# Designing a minibinder against the NHR domain of Neuralized-like protein 4

The site on the NHR domain of human Neuralized-like protein 4 is built largely from loops, with aromatic rings and exposed backbone lying among acidic and basic side chains. The chemical problem is to cover the nonpolar surface while accommodating charges of both signs close by.

Target sequence: AHRFHSTCGKNVTLEEDGTRAVRAAGYAHGLVFSTKELRAEEVFEVKVEELDEKWAGSLRLGLTTLAPGEMGPGAGGGGPGLPPSLPELRTKTTWMVSSCEVRRDGQLQRMNYGRNLERLGVGSRVGVRRGADDTMHILVDGEDMGPAATGIAKNVWAVLDLYGPVRGVSIVSS

The starting design is a helical minibinder of 63 residues: MTIQELIKKYHKGFEASEIVIARNDKSLSDEKLAEIVQKEYGPGVPLSVLVRLVKEMRKELAQ

All structures and effects on binding described here are computed, and none has been measured.

At the start, binder helix 1 lies against target Lys54, Trp55 and Ala56. Helix 2 runs past target Tyr163, Arg60 and Glu88, and helix 4 meets target Gly26 and Tyr27. Each step makes one or more substitutions in the best design so far and is compared with it.

## 1. S17T and I19F

Both substitutions fall in binder helix 2, where Ser17 has no lasting contact with the target and Ile19 only grazes target Glu88 and Arg103. The pair is predicted to bind more tightly and is carried forward.

Phe19 rests against target Arg60, Pro87 and Arg103, while Thr17 stays off the interface. The binder shifts, gaining a hydrogen bond from its Ala22 backbone to target Arg90 and losing the salt bridge from its Lys8 to target Glu53. Either substitution could be responsible for the gain.

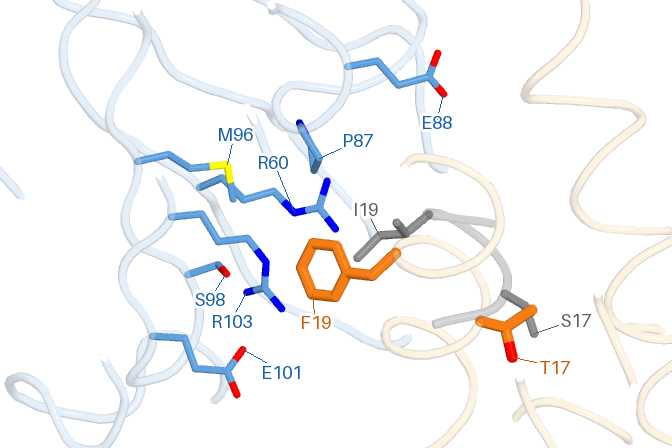
I19F and S17T near target Arg60, Pro87 and Arg103, with old side chains in gray, new ones in orange and target residues in blue. Throughout, dashed lines are the polar contacts of just the one model drawn; only those that persist from model to model count as bonds in the text.

## 2. E18N

Binder Glu18, in helix 2, forms a salt bridge with target Arg60, hydrogen-bonds to Ser85 and lies against Tyr163. With asparagine there, predicted binding is about the same, and the substitution is not kept.

Asn18 hydrogen-bonds to target Arg60 and still touches Tyr163. A neutral amide serves about as well as the acid, which suggests that this salt bridge brings little net benefit.

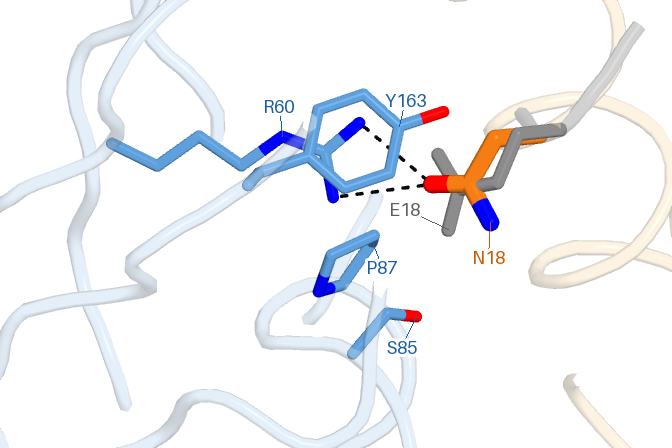
E18N with target Arg60, Ser85, Pro87 and Tyr163.

## 3. E18D, D25G and P43L

This step shortens binder Glu18, the partner of target Arg60, Ser85 and Tyr163, and replaces Asp25 and Pro43, binder loop residues with no persistent target contact. The result is predicted to bind slightly more tightly and becomes the best design so far.

Asp18 retains the contacts with target Arg60 and Tyr163 but loses the bond to Ser85. Gly25 and Leu43 remain off the interface, while the backbone of binder Leu61 gains a hydrogen bond to target His29. The small gain cannot be assigned to any one substitution.

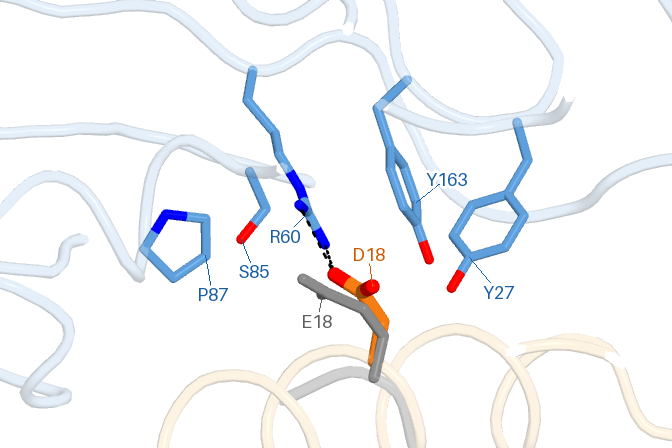
E18D with target Tyr27, Arg60, Ser85 and Tyr163.

## 4. A22L

Ala22, in binder helix 2, makes only glancing contact with target Ser85, Pro87, Glu88 and Arg90. The leucine variant is predicted to bind far more weakly, so alanine stays.

Leu22 reaches target Pro84 and Glu88, but binder Asp18 loses its salt bridge and binder Phe19 comes away from target Arg60 and Arg103. The larger side chain probably props this part of the helix off the surface.

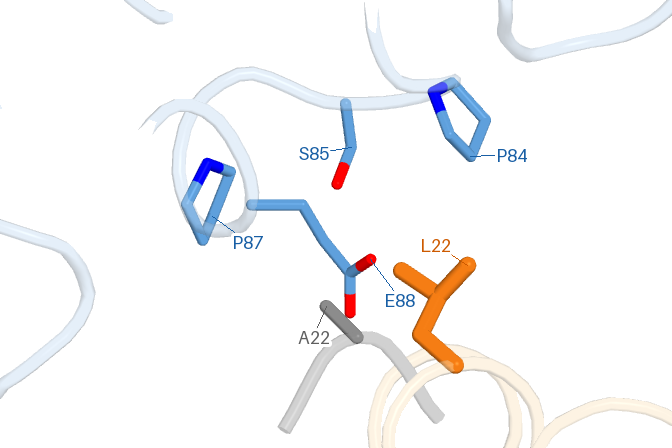
A22L with target Pro84, Ser85, Pro87 and Glu88.

## 5. L61W

In helix 4, binder Leu61 sits against target Tyr27 and hydrogen-bonds through its backbone to target His29. With tryptophan, the design is predicted to bind far more weakly and is set aside.

Trp61 lies on target Pro84 and Ser85 instead, and binder Phe14 loses contact with target Trp55 and Ala56. The indole seems too large for the leucine's place, and accommodating it may disturb packing elsewhere.

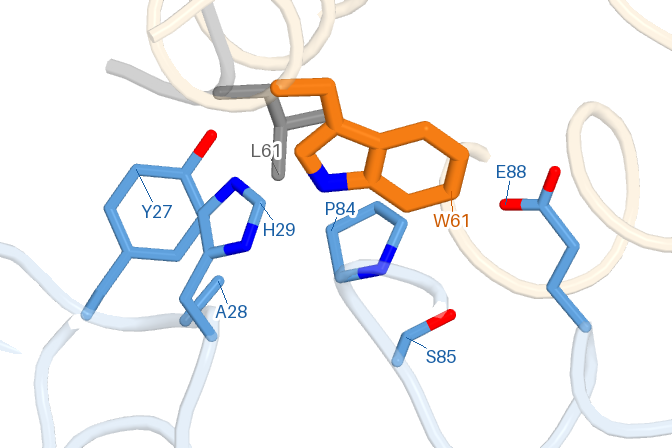
L61W with target Tyr27, His29, Pro84 and Ser85.

## 6. D18G

Binder Asp18 pairs with target Arg60 and touches Tyr163, and glycine removes its side chain altogether. This design is predicted to bind slightly more tightly, and Gly18 is kept.

Gly18 scarcely reaches target Tyr163, while binder Ala22 gains contact with target Glu88. As in step 2, the charge appears dispensable. Stripping water from a carboxylate may cost as much as the salt bridge returns.

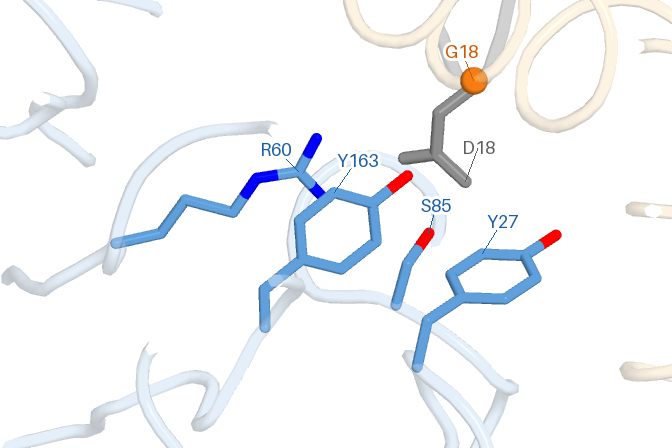
D18G with target Tyr27, Arg60, Ser85 and Tyr163.

## 7. F19I, L33I and V51K

Binder Phe19 covers target Arg60, Pro87, Met96 and Arg103, whereas binder Leu33 in helix 3 and Val51 in helix 4 have no regular target contact. The triple variant is predicted to bind more weakly and is dropped.

Ile19 touches only target Arg103, and binder Phe14 leaves target Trp55 and Ala56. Ile33 and Lys51 stay off the interface, though they could alter how the binder's helices fit together. This step alone cannot separate the causes.

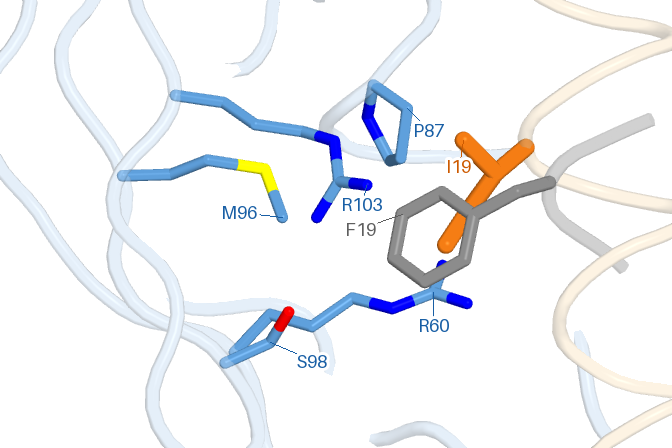
F19I with target Arg60, Pro87, Met96 and Arg103.

## 8. E15H

Glu15, in binder helix 2, lies on target Gly57, near the like charge of target Glu118. Histidine gives a design predicted to bind far more weakly, and glutamate is retained.

His15 hydrogen-bonds to target Glu101 but no longer rests on Gly57. Removing an apparent repulsion is not enough, perhaps because a rigid ring fits this loop less well than the flexible acid, which paired with target Arg60 in the starting design.

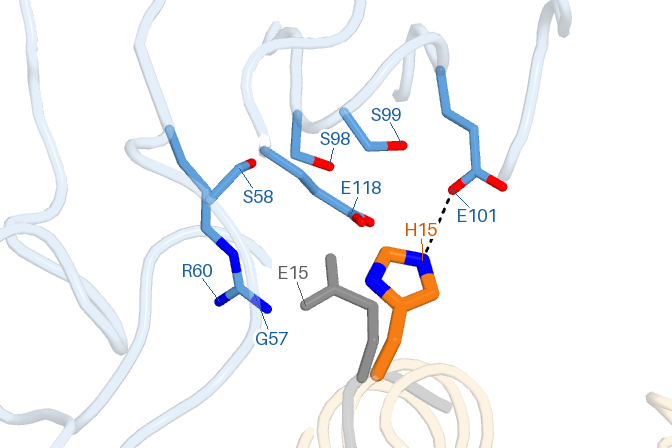
E15H with target Gly57, Arg60, Glu101 and Glu118.

## 9. F19I

Binder Phe19, still against target Arg60, Pro87, Met96 and Arg103, now returns to isoleucine with no other change. The design is predicted to bind more tightly and becomes the best design so far.

Ile19 only brushes the target, but binder Glu15 gains contact with target Glu118, and binder Ala22 settles on target Pro87 with a backbone hydrogen bond to Arg90. A smaller residue may let its neighbours seat better in this background.

The loss in step 7 therefore points to L33I, V51K or both. The gain in step 1 may have come from S17T, or phenylalanine may have suited the earlier design with Glu18.

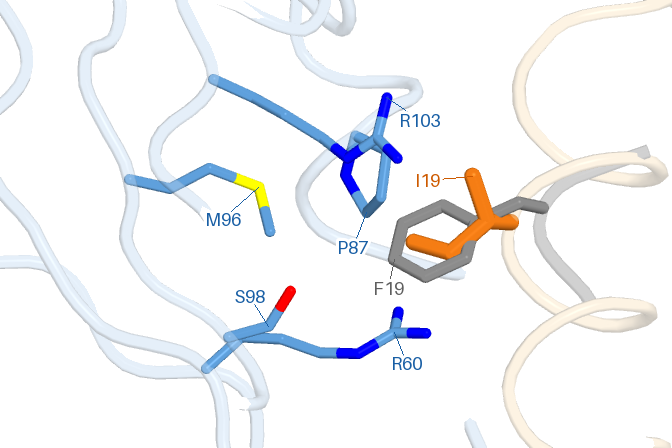
F19I with target Arg60, Pro87, Ser98 and Arg103.

## 10. F14I and K26H

Binder Phe14, in helix 2, nestles against target Tyr27, Trp55 and Ala56, and binder Lys26, in a loop, just reaches target Glu88. The variant is predicted to bind far more weakly, and neither substitution is kept.

No reliable binding arrangement emerges, so new contacts cannot be read. Losing the ring from an aromatic patch is a plausible cause, but K26H may contribute.

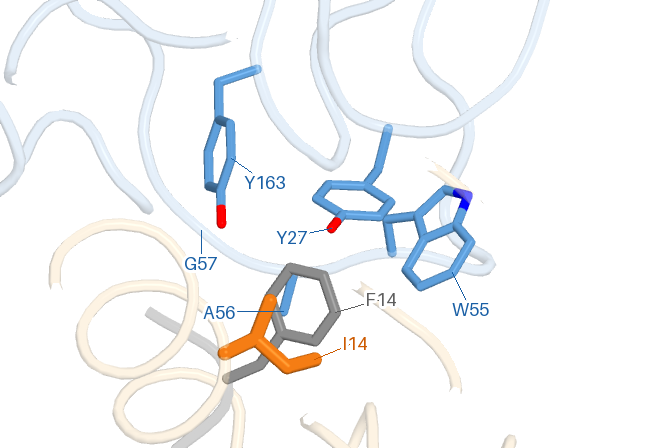
F14I with target Tyr27, Trp55, Ala56 and Tyr163.

## 11. F14Y, E60Q and L61S

Binder Phe14, Glu60 and Leu61 all converge on target Tyr27. Phe14 also meets target Trp55 and Ala56, Glu60 meets target Gly26 and Trp55, and the Leu61 backbone bonds to target His29. Changed together, they yield a design predicted to bind far more weakly, which is discarded.

The binder's placement becomes uncertain. An added hydroxyl, a lost charge and a lost hydrophobic side chain all affect the same patch, and any of them could be responsible.

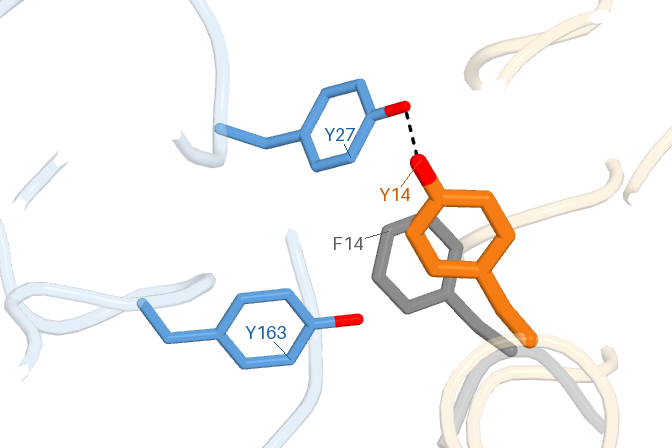
F14Y with target Tyr27 and Tyr163, with the old binder laid onto the new pose.

## 12. I19W

Binder Ile19 lightly contacts target Arg60, Pro87, Ser98 and Arg103. The tryptophan variant is predicted to bind more weakly, so isoleucine remains.

Trp19 presses on target Arg60, Pro87 and Arg103, but binder Glu15 loses target Glu118 and binder Ala22 loses target Pro87. Both contacts were gained in step 9, supporting the idea that bulk here can come at the neighbours' expense.

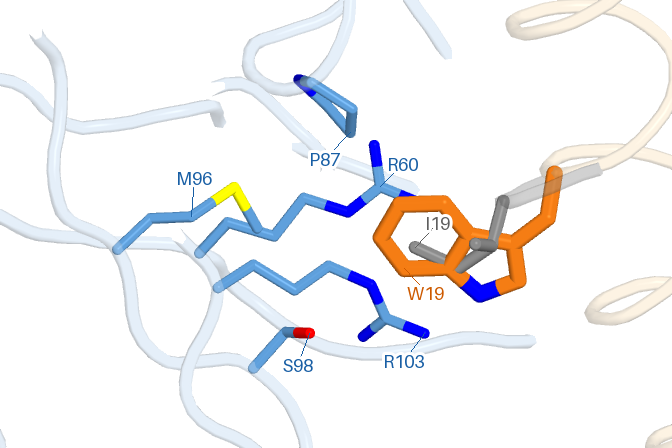
I19W with target Arg60, Pro87, Met96 and Arg103.

## 13. A22E

Binder Ala22 now rests on target Pro87, its backbone bonded to target Arg90. With glutamate, the binder is predicted to bind far more weakly, and the substitution is rejected.

The binder adopts a different pose, in which Glu22 forms a salt bridge with target Lys10 and hydrogen bonds with target Tyr27 and His29. Taken with A22L, this suggests that the original arrangement has little room for a long side chain.

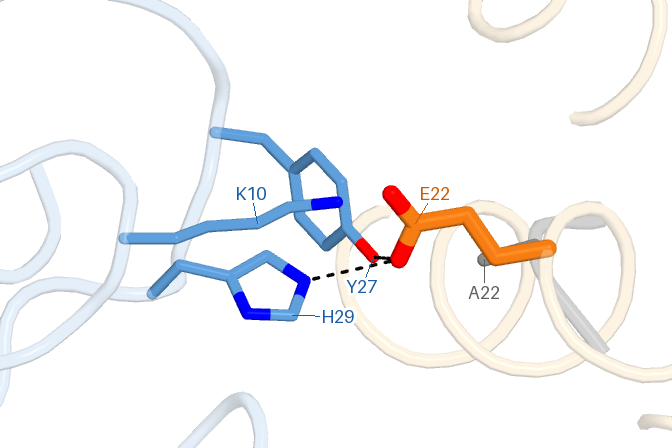
A22E with target Lys10, Tyr27 and His29, with the old binder superimposed on the new pose.

## 14. E60Y

Glu60, in binder helix 4, lies along target Gly26, Tyr27 and Trp55. The tyrosine design is predicted to bind far more weakly and goes no further.

The modelled complex is too uncertain to assign contacts. Despite the aromatic neighbours, a bulky ring may not fit where the slender glutamate does, or the charge itself may matter.

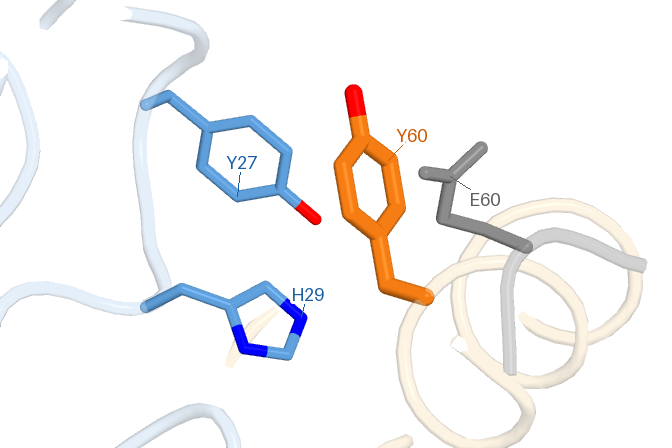
E60Y with target Tyr27 and His29, with the old binder laid onto the new pose.

## 15. A22E and L53F

Binder Ala22, which contacts target Pro87 and Arg90, changes along with Leu53, a helix 4 residue off the interface. This pair is predicted to bind far more weakly and is not adopted.

There is no dependable pose to inspect. A22E alone produced a large loss in step 13, and L53F does not rescue it, although its own effect is unknown.

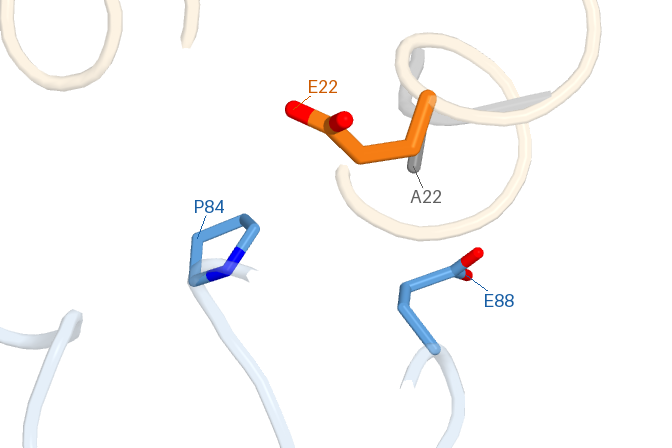
A22E with target Pro84 and Glu88, with the old binder superimposed on the new pose.

## 16. Q4D, E15V and Q63D

Binder Gln4, in helix 1, touches target Lys54, and the backbone of the binder's terminal Gln63 bonds to target Lys10. Binder Glu15 lies against target Gly57 and Glu118, hydrogen-bonds to the Ser58 backbone and forms a salt bridge with Arg60. The combination is predicted to bind far more weakly and is left behind.

The binder cannot be placed with confidence. E15V is a likely contributor, since a valine side chain can form neither of the glutamate's polar contacts, but it is not tested alone.

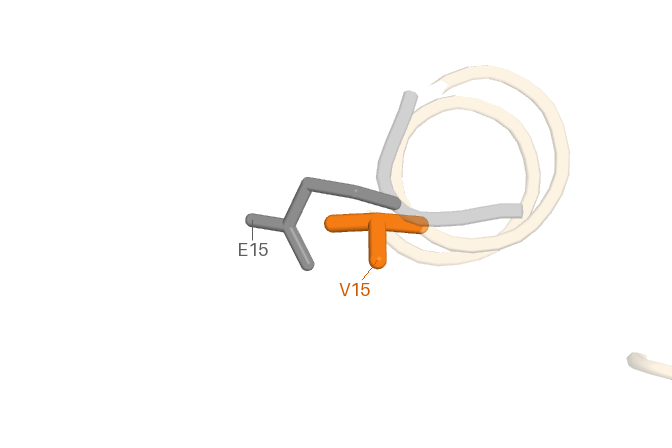
E15V, with the old binder laid onto the new pose and no target residue close enough to be drawn.

## 17. Q4E

Binder Gln4 leans on target Lys54, and this substitution swaps its amide for an acid. Predicted binding is essentially unchanged, so glutamine stays.

Glu4 touches target Lys54 without forming a salt bridge. The contact probably depends more on shape than on charge.

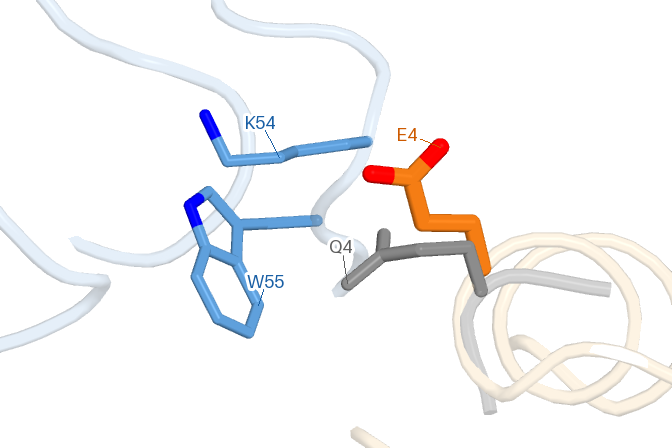
Q4E with target Lys54 and Trp55.

## The final design and what the target wants

The best design overall is the one from step 9: MTIQELIKKYHKGFEATGIVIARNGKSLSDEKLAEIVQKEYGLGVPLSVLVRLVKEMRKELAQ

It carries S17T, E18G, D25G and P43L, with position 19 back at isoleucine. It is predicted to bind far more tightly than the start, and its interface is modelled with confidence.

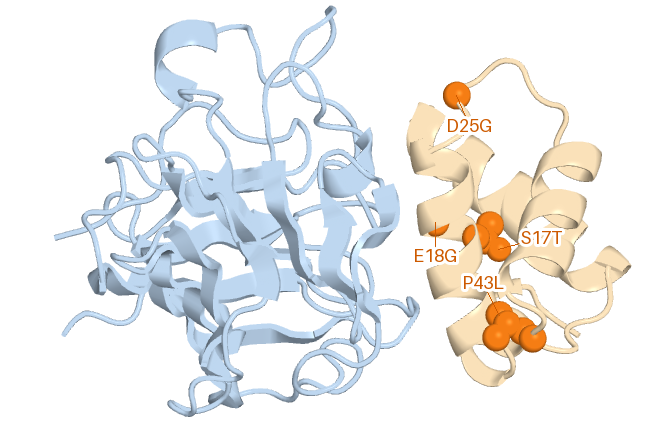
The final complex, with the target in pale blue, the binder in pale orange and side chains that differ from the start as orange spheres.

The predictions favor a binder that closely covers target Tyr27, Trp55 and Ala56. Binder Ile7, Phe14, Met57, Glu60 and Leu61 share this work. Glutamate at 60 and leucine at 61 are each preferred to the large aromatic tried there. Phenylalanine is the safest choice at 14, though it was only changed alongside other residues.

Along helix 2, the predictions favor glutamate at 15, reaching target Arg60 and the Ser58 backbone, followed by modest side chains: glycine by a slight margin at 18, isoleucine at 19, and alanine at 22 against target Pro87. Around the edge, binder Arg23 hydrogen-bonds to target Gly106 and Gln107, and binder Tyr41 to target Arg103, though neither was varied. Binder position 4 accepts glutamine or glutamate.

The changes to avoid, by these predictions, are replacing Glu15, lengthening the side chain at 22, and putting large rings at 60, at 61 or, in the final background, at 19. A side chain that gains contacts of its own here often does so while its neighbours lose theirs.